Researcher: The target is a bacterial SH3 domain-containing protein: MDTKKTLLVLLFCNIISTAHSKDAWVNVERLNIRTCSDTSCGNVGQLIYREKVTIFEESDGWVRISNYHDGSCRNGISKFVDNGNNKCTWINGFENDNFAEWVYAQYLSEKHPPEPIDQVLNR

The starting minibinder is: MSFLEFLIKVYFTARDVTLEIFEENDPSEVDYEEVLEAVYERFGEEPESKEEEDYFKMITYQMYRELRSEKQARQ

The two are predicted to dock like this:
Amino acid sequence: MDTKKTLLVLLFCNIISTAHSKDAWVNVERLNIRTCSDTSCGNVGQLIYREKVTIFEESDGWVRISNYHDGSCRNGISKFVDNGNNKCTWINGFENDNFAEWVYAQYLSEKHPPEPIDQVLNR
Amino acid sequence: MSFLEFLIKVYFTARDVTLEIFEENDPSEVDYEEVLEAVYERFGEEPESKEEEDYFKMITYQMYRELRSEKQARQ
């Protein structure tokens, strides 16, 4: 058995097996979803308390919670953007008219937050 | 079909498809494009214009987000 080839395969497999996406939960009442990792980026909606997300990437205190998908760009404007910067530009997080969803990481928790008191009491 | 009739059909198709998917799957593991593809398949015809296609995609996205949030808030 070729020892060099075996070592390369084992190293590559170990690197892959340690790279996992992770789950987190929204720990505030509402959390804006942005087209890039900055508050100047377009707003496409909000997450709500206890919503579960998958973290794919981290950048500058923000996390990407989706794959890139079509931004429905028409004449350089995305119909997905609810308010704020709606331009389909690179600085606004668009790549070939696609964008991904970003949220501020500080408002996520690695633990499932407790149910709101009024929902527990209304059972 | 009129534009209003188109919007109404998209709305209910997106709602029904998204609810069916979330009954069978964890909503946190379902992305928007999976739902969009299923909505296109159920809708059964192509939007007649770029504007109709944009509304189709946007309404489906909003329905997906709203129902995802609602489902997870009850867990």
């Amino acid at each position: 058995m070729d020892t060099k080839k075996t070592l390369l395969v084992l190293l590559f497999c170990n690197i892959i097996s340690t790279a996992h996406s992770k789950d987190a939960w929204v720990n505030v009442e509402r959390l804006n979803i942005r087209t890039c990792s900055d508050t100047s980026c377009g707003n496409v909606g909000q997450l709500i308390y206890r919503e579960k997300v998958t973290i794919f990437e981290e950048s500058d205190g923000w996390v990407r919670i989706s794959n890139y998908h079509d931004g429905s760009c028409r004449n350089g404007i995305s119909k997905f953007v609810d308010n704020g910067n709606n331009k389909c530009t690179w600085i606004n997080g668009f790549e070939n008219d696609n964008f991904a969803e970003w949220v501020y990481a500080q408002y996520l928790s690695e633990k499932h937050p407790p149910e709101p008191i009024d929902q527990v009491l209304n059972r | 079909m009129s534009f209003l009739e188109f919007l109404i059909k998209v709305y209910f198709t997106a709602r029904d498809v998204t609810l069916e998917i979330f009954e069978e799957n964890d909503p946190s593991e379902v992305d928007y494009e999976e739902v969009l593809e299923a909505v296109y398949e159920r809708f059964g015809e192509e939007p007649e214009s770029k504007e109709e296609e944009d509304y189709f995609k946007m309404i489906t996205y909003q329905m997906y987000r709203e129902l995802r949030s609602e489902k997870q808030a009850r867990q």

Modeller: All structures and binding changes here are computational predictions, not observations.

Researcher: The first candidate is Y32F, in the binder's second helix, where the tyrosine packs against target H69 and F80. What happens?

Modeller: Predicted binding is much weaker, and the binder has no reliable placement. Only a hydroxyl is removed, and the tyrosine's contacts do not explain why it matters. We keep the starting design.

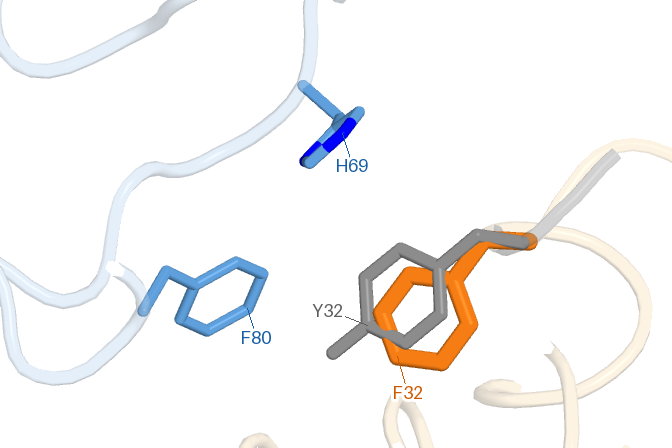
Y32F overlaid on the earlier pose near target H69 and F80, with the old side chain gray, the new one orange and target residues blue. Each close-up shows one of several predicted models, with close polar atoms joined by dashes; the description keeps to bonds found in a majority of the models.

Researcher: What about K57Y, in the third helix? That lysine forms a salt bridge with target D70 and lies against F80.

Modeller: It also gives much weaker predicted binding, with an uncertain pose, and is dropped. A broad, rigid ring may not fit where a slender, flexible chain does.

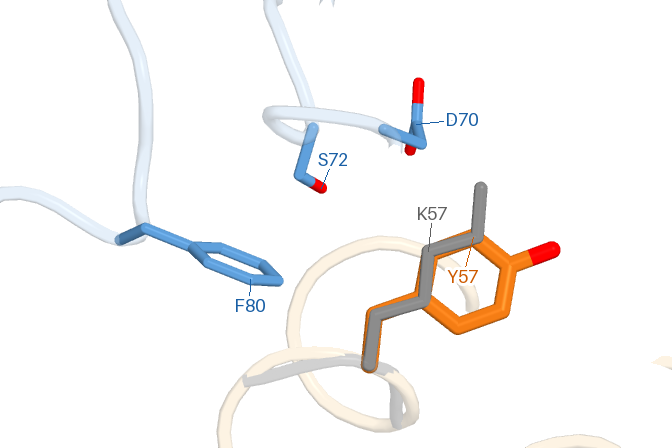
K57Y overlaid on the earlier pose beside target D70, S72 and F80.

Researcher: Further along that helix, R68 pairs with target E51. How does R68A fare?

Modeller: Binding is predicted to be far weaker, again without a dependable pose. Alanine has neither the reach nor the charge for that salt bridge, which likely helps anchor the helix. Arginine stays.

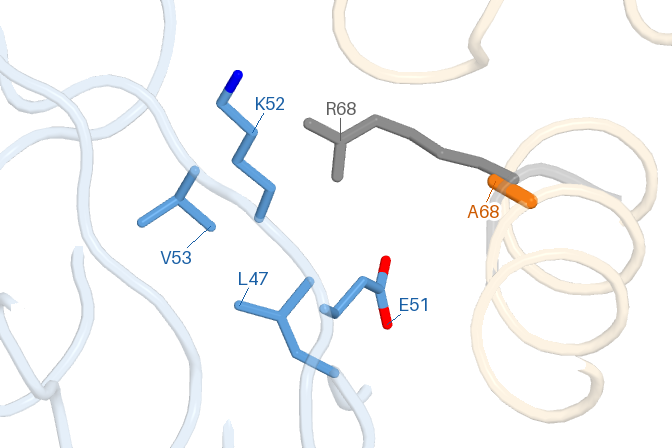
R68A near target L47, E51, K52 and V53.

Researcher: Q62, also in the third helix, has no lasting target contact. What does Q62K do?

Modeller: Predicted binding is stronger, making this the working design. The lysine forms a salt bridge with target D82 and hydrogen bonds to the backbone of V44 and F80, while binder M58 gains packing on F80. Its long, positive side chain seems to reach partners that glutamine leaves unused.

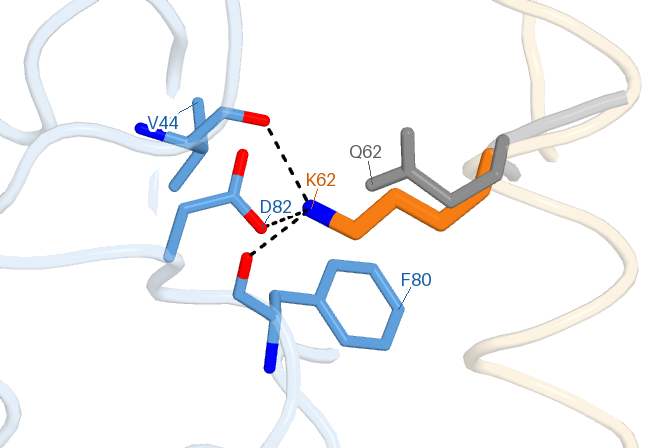
Q62K with target V44, F80 and D82.

Researcher: Next come K50L and Q72M, at opposite ends of that helix. K50 grazes target R74. Q72 packs on target E51 and K52 and hydrogen bonds to the K52 backbone.

Modeller: Together they strengthen predicted binding, and both are carried forward. Leucine packs on R74, while methionine keeps the packing on E51 and K52 without the hydrogen bond. Nonpolar contact with the carbon stems of these charged residues may help, but neither replacement can take the credit alone.

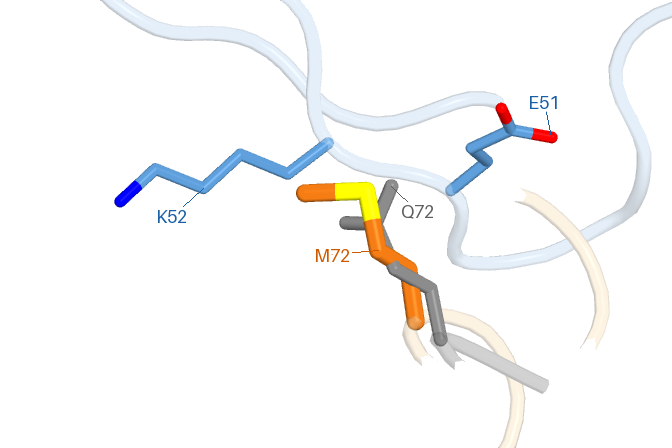
Q72M beside target E51 and K52.

Researcher: And E70I? That third-helix glutamate makes no steady contact with the target.

Modeller: Predicted binding is about the same. Isoleucine finds no partner either, probably because the position lies away from the interface. The working design stands.

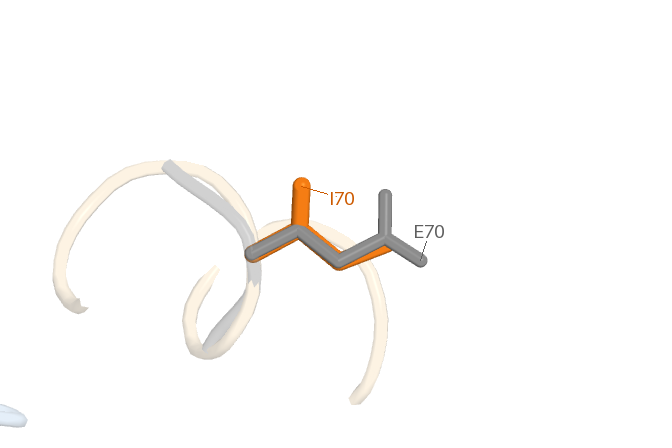
E70I, with no target residue close enough to draw.

Researcher: Suppose we combine L50I and S69W. L50 rests on target R74, and S69 packs on target I48 and hydrogen bonds to E51.

Modeller: The pair has much weaker predicted binding and is discarded. Isoleucine still touches R74 and tryptophan still touches I48, but the hydrogen bond is gone. I suspect the large ring at a small polar site, though the two effects are not separated.

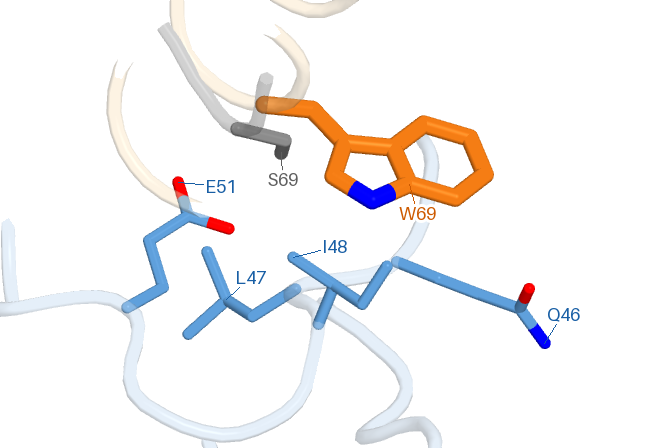
S69W among target Q46, L47, I48 and E51.

Researcher: Midway along the third helix, Y61 packs on target V44, H69, F80 and E101, and hydrogen bonds to E101. What about Y61K?

Modeller: Predicted binding becomes far weaker, and no convincing pose emerges. Lysine could in principle pair with E101, but it probably cannot replace the ring's broad packing surface. Tyrosine stays.

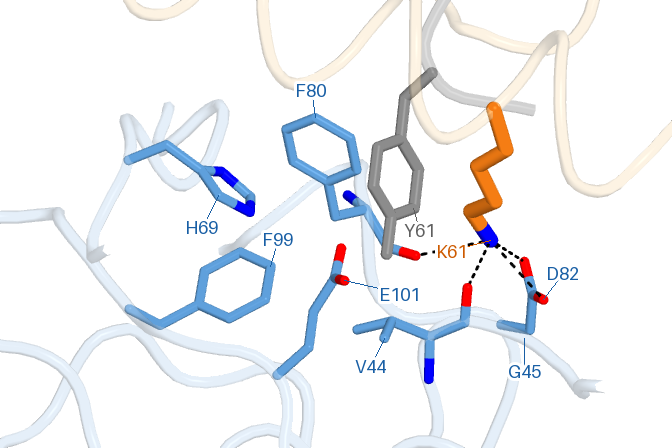
Y61K with surrounding target residues, including V44, H69, F80 and E101.

Researcher: L50E puts an acid where leucine packs on target R74. Does that change anything?

Modeller: Predicted binding hardly moves, so we keep leucine. Glutamate makes no steady contact, despite the opposite charge nearby. The R74 packing thus looks dispensable, hinting that Q72M matters more in the earlier pair.

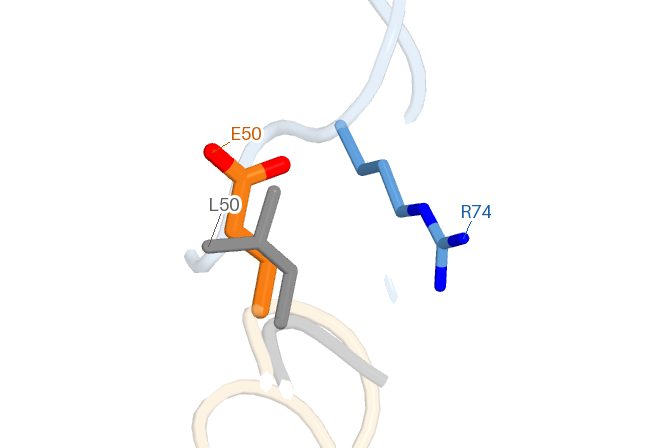
L50E near target R74.

Researcher: Now take E33Q with M58V. E33, in the second helix, packs on target H69, and M58, in the third, on K79 and F80.

Modeller: Predicted binding is stronger, and this candidate becomes the working design. Glutamine only brushes H69, while valine keeps both of methionine's contacts. Binder D31 gains a hydrogen bond to target N67, and binder K62 loses its bond to the F80 backbone. The binder may settle a little differently, but I cannot say which replacement is responsible.

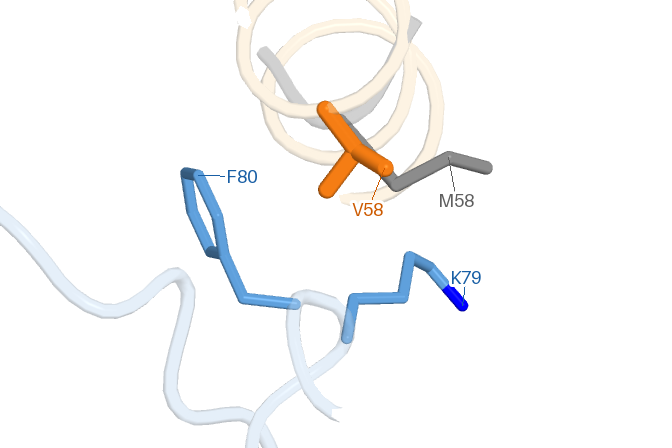
M58V against target K79 and F80.

Researcher: How about K57A with Y61E? K57 pairs with target D70 and packs on F80. Y61 contacts V44, F80 and E101, hydrogen bonding to the last.

Modeller: Much weaker binding is predicted, with no trustworthy pose, so neither is kept. Both remove packing around F80, and the new glutamate may repel target E101. Losing the ring could be enough by itself, judging from Y61K.

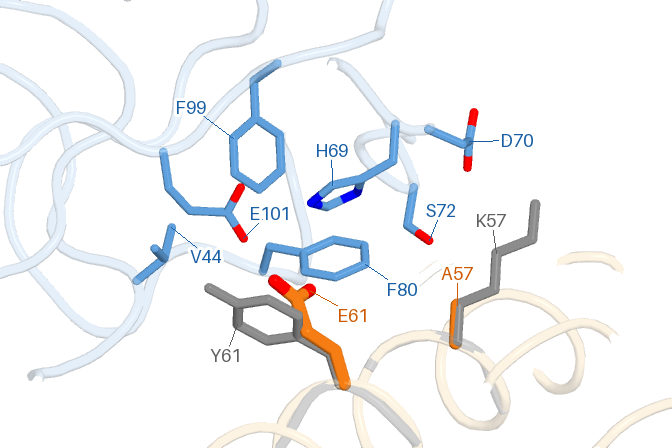
Y61E and K57A overlaid on the earlier pose near target V44, D70, F80 and E101.

Researcher: Another candidate combines V58M and M72D. V58 packs on target K79 and F80, and M72 on target E51 and K52.

Modeller: These weaken predicted binding and are set aside. Methionine keeps the contacts at 58, but aspartate loses the K52 packing and puts a negative charge beside target E51. Binder R68 also loses its salt bridge to E51, although binder D26 gains one to K52. Repulsion is a plausible cause, but undoing M58V may contribute.

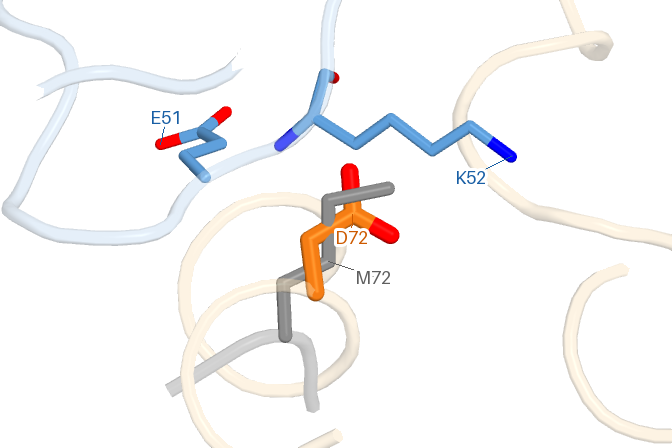
M72D beside target E51 and K52.

Researcher: What of Y61S with R68H? Y61 has its packing on target V44, F80 and E101 and its hydrogen bond. R68 pairs with target E51 and now bonds to the K52 backbone too.

Modeller: Predicted binding is far weaker and the placement unreliable, so both are dropped. Serine likely leaves the ring's space empty, and histidine, shorter and mostly neutral, is a poor substitute for arginine. Either could account for it.

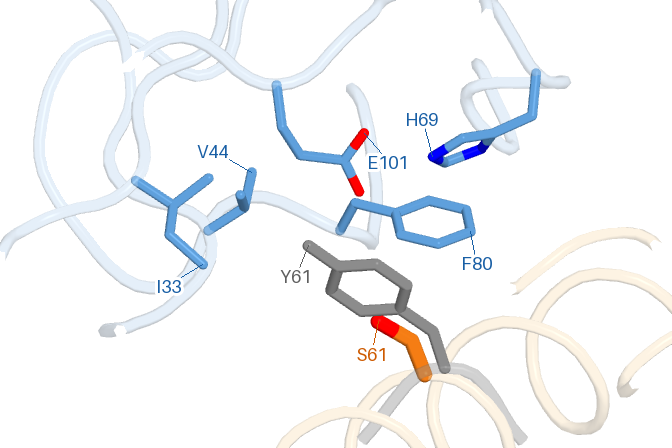
Y61S overlaid on the earlier pose among target I33, V44, H69, F80 and E101.

Researcher: Y55, in the third helix, just skims target K79. What does Y55L give?

Modeller: Essentially unchanged predicted binding, and it is not adopted. Leucine has no steady contact. Binder E53 and D54 pick up target R74 while binder Y61 loses its packing on V44, changes that may offset each other.

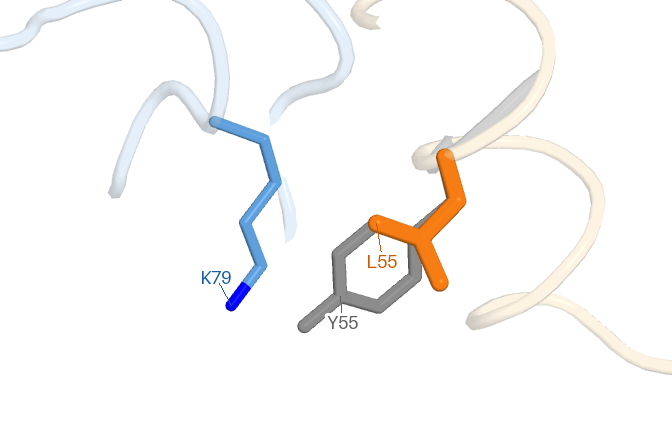
Y55L near target K79.

Researcher: And Y55D, replacing that same glancing contact with an acid?

Modeller: Predicted binding again stays level, and tyrosine remains. Aspartate forms a salt bridge with target K79, but binder D54 stops packing there. A charge pair at the rim may gain little over contact with water.

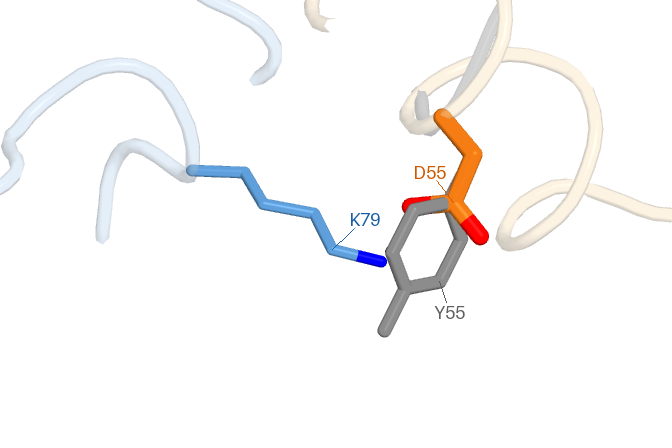
Y55D near target K79.

Researcher: R65, a turn beyond Y61, packs on target I33 and forms a salt bridge with E101. How does R65Y do?

Modeller: It comes out weaker in predicted binding and is not kept. Tyrosine packs on I33, L47 and E101, and binder D26 and S28 gain polar contacts, while binder D54 loses target S72. The extra contacts apparently do not make up for the lost charge pair with E101.

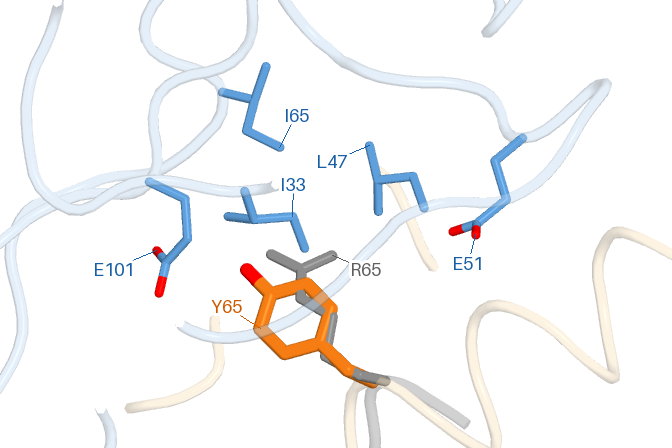
R65Y among target I33, L47, E51, I65 and E101.

Researcher: Consider E51Q with K57M. The binder's E51 lightly touches target R74, and K57 has its salt bridge to D70 and packing on F80.

Modeller: There is no appreciable change in predicted binding, so the working design stands. Glutamine makes no steady contact, while methionine packs on target D70, S72 and F80. The salt bridge seems replaceable when a long, flexible chain fills the space, which fits shape being the problem with K57Y.

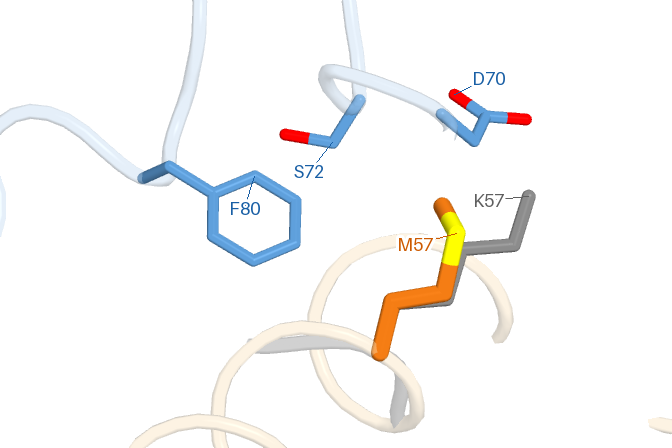
K57M beside target D70, S72 and F80.

Researcher: What about A73V, near the end of the third helix, where alanine only brushes target I48?

Modeller: Predicted binding is much the same. Valine packs on I48, but this small peripheral contact seems to add little, and alanine stays.

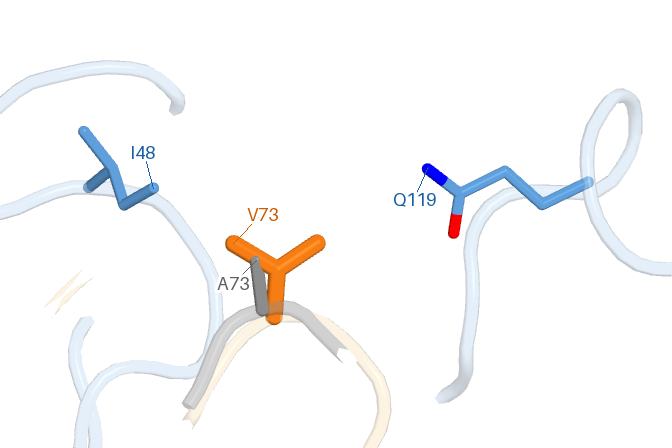
A73V with target I48 and Q119.

Researcher: Which design is best overall?

Modeller: The one carrying E33Q, K50L, M58V, Q62K and Q72M. Its predicted binding is much stronger than the starting design's, and its modelled interface is confident. Its sequence is: MSFLEFLIKVYFTARDVTLEIFEENDPSEVDYQEVLEAVYERFGEEPESLEEEDYFKVITYKMYRELRSEKMARQ

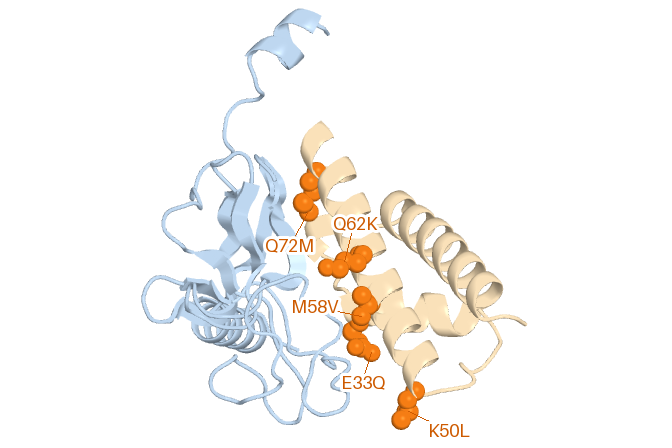
The final complex, with the target pale blue, the binder pale orange and side chains that differ from the start as orange spheres.

Researcher: What does this target want from a binder?

Modeller: The predictions favor a helix with tyrosine at 61 against target V44, F80 and E101, supported by tyrosine at 32 on H69 and F80. Around these, they favor long, positive side chains facing the target's acids: binder K62 to D82, R65 to E101 and R68 to E51. Position 57 suits a flexible lysine or methionine. Small, polar S69 and nonpolar V58 and M72 are also favored, though the evidence comes from paired replacements.

They disfavor losing either tyrosine, shortening R68, or putting a ring at 57 or 65, and probably also bulk at 69 or an acid at 72. Binder positions 50, 55, 70 and 73 tolerate the single replacements tried, but extra contacts at the edges bring no clear predicted gain.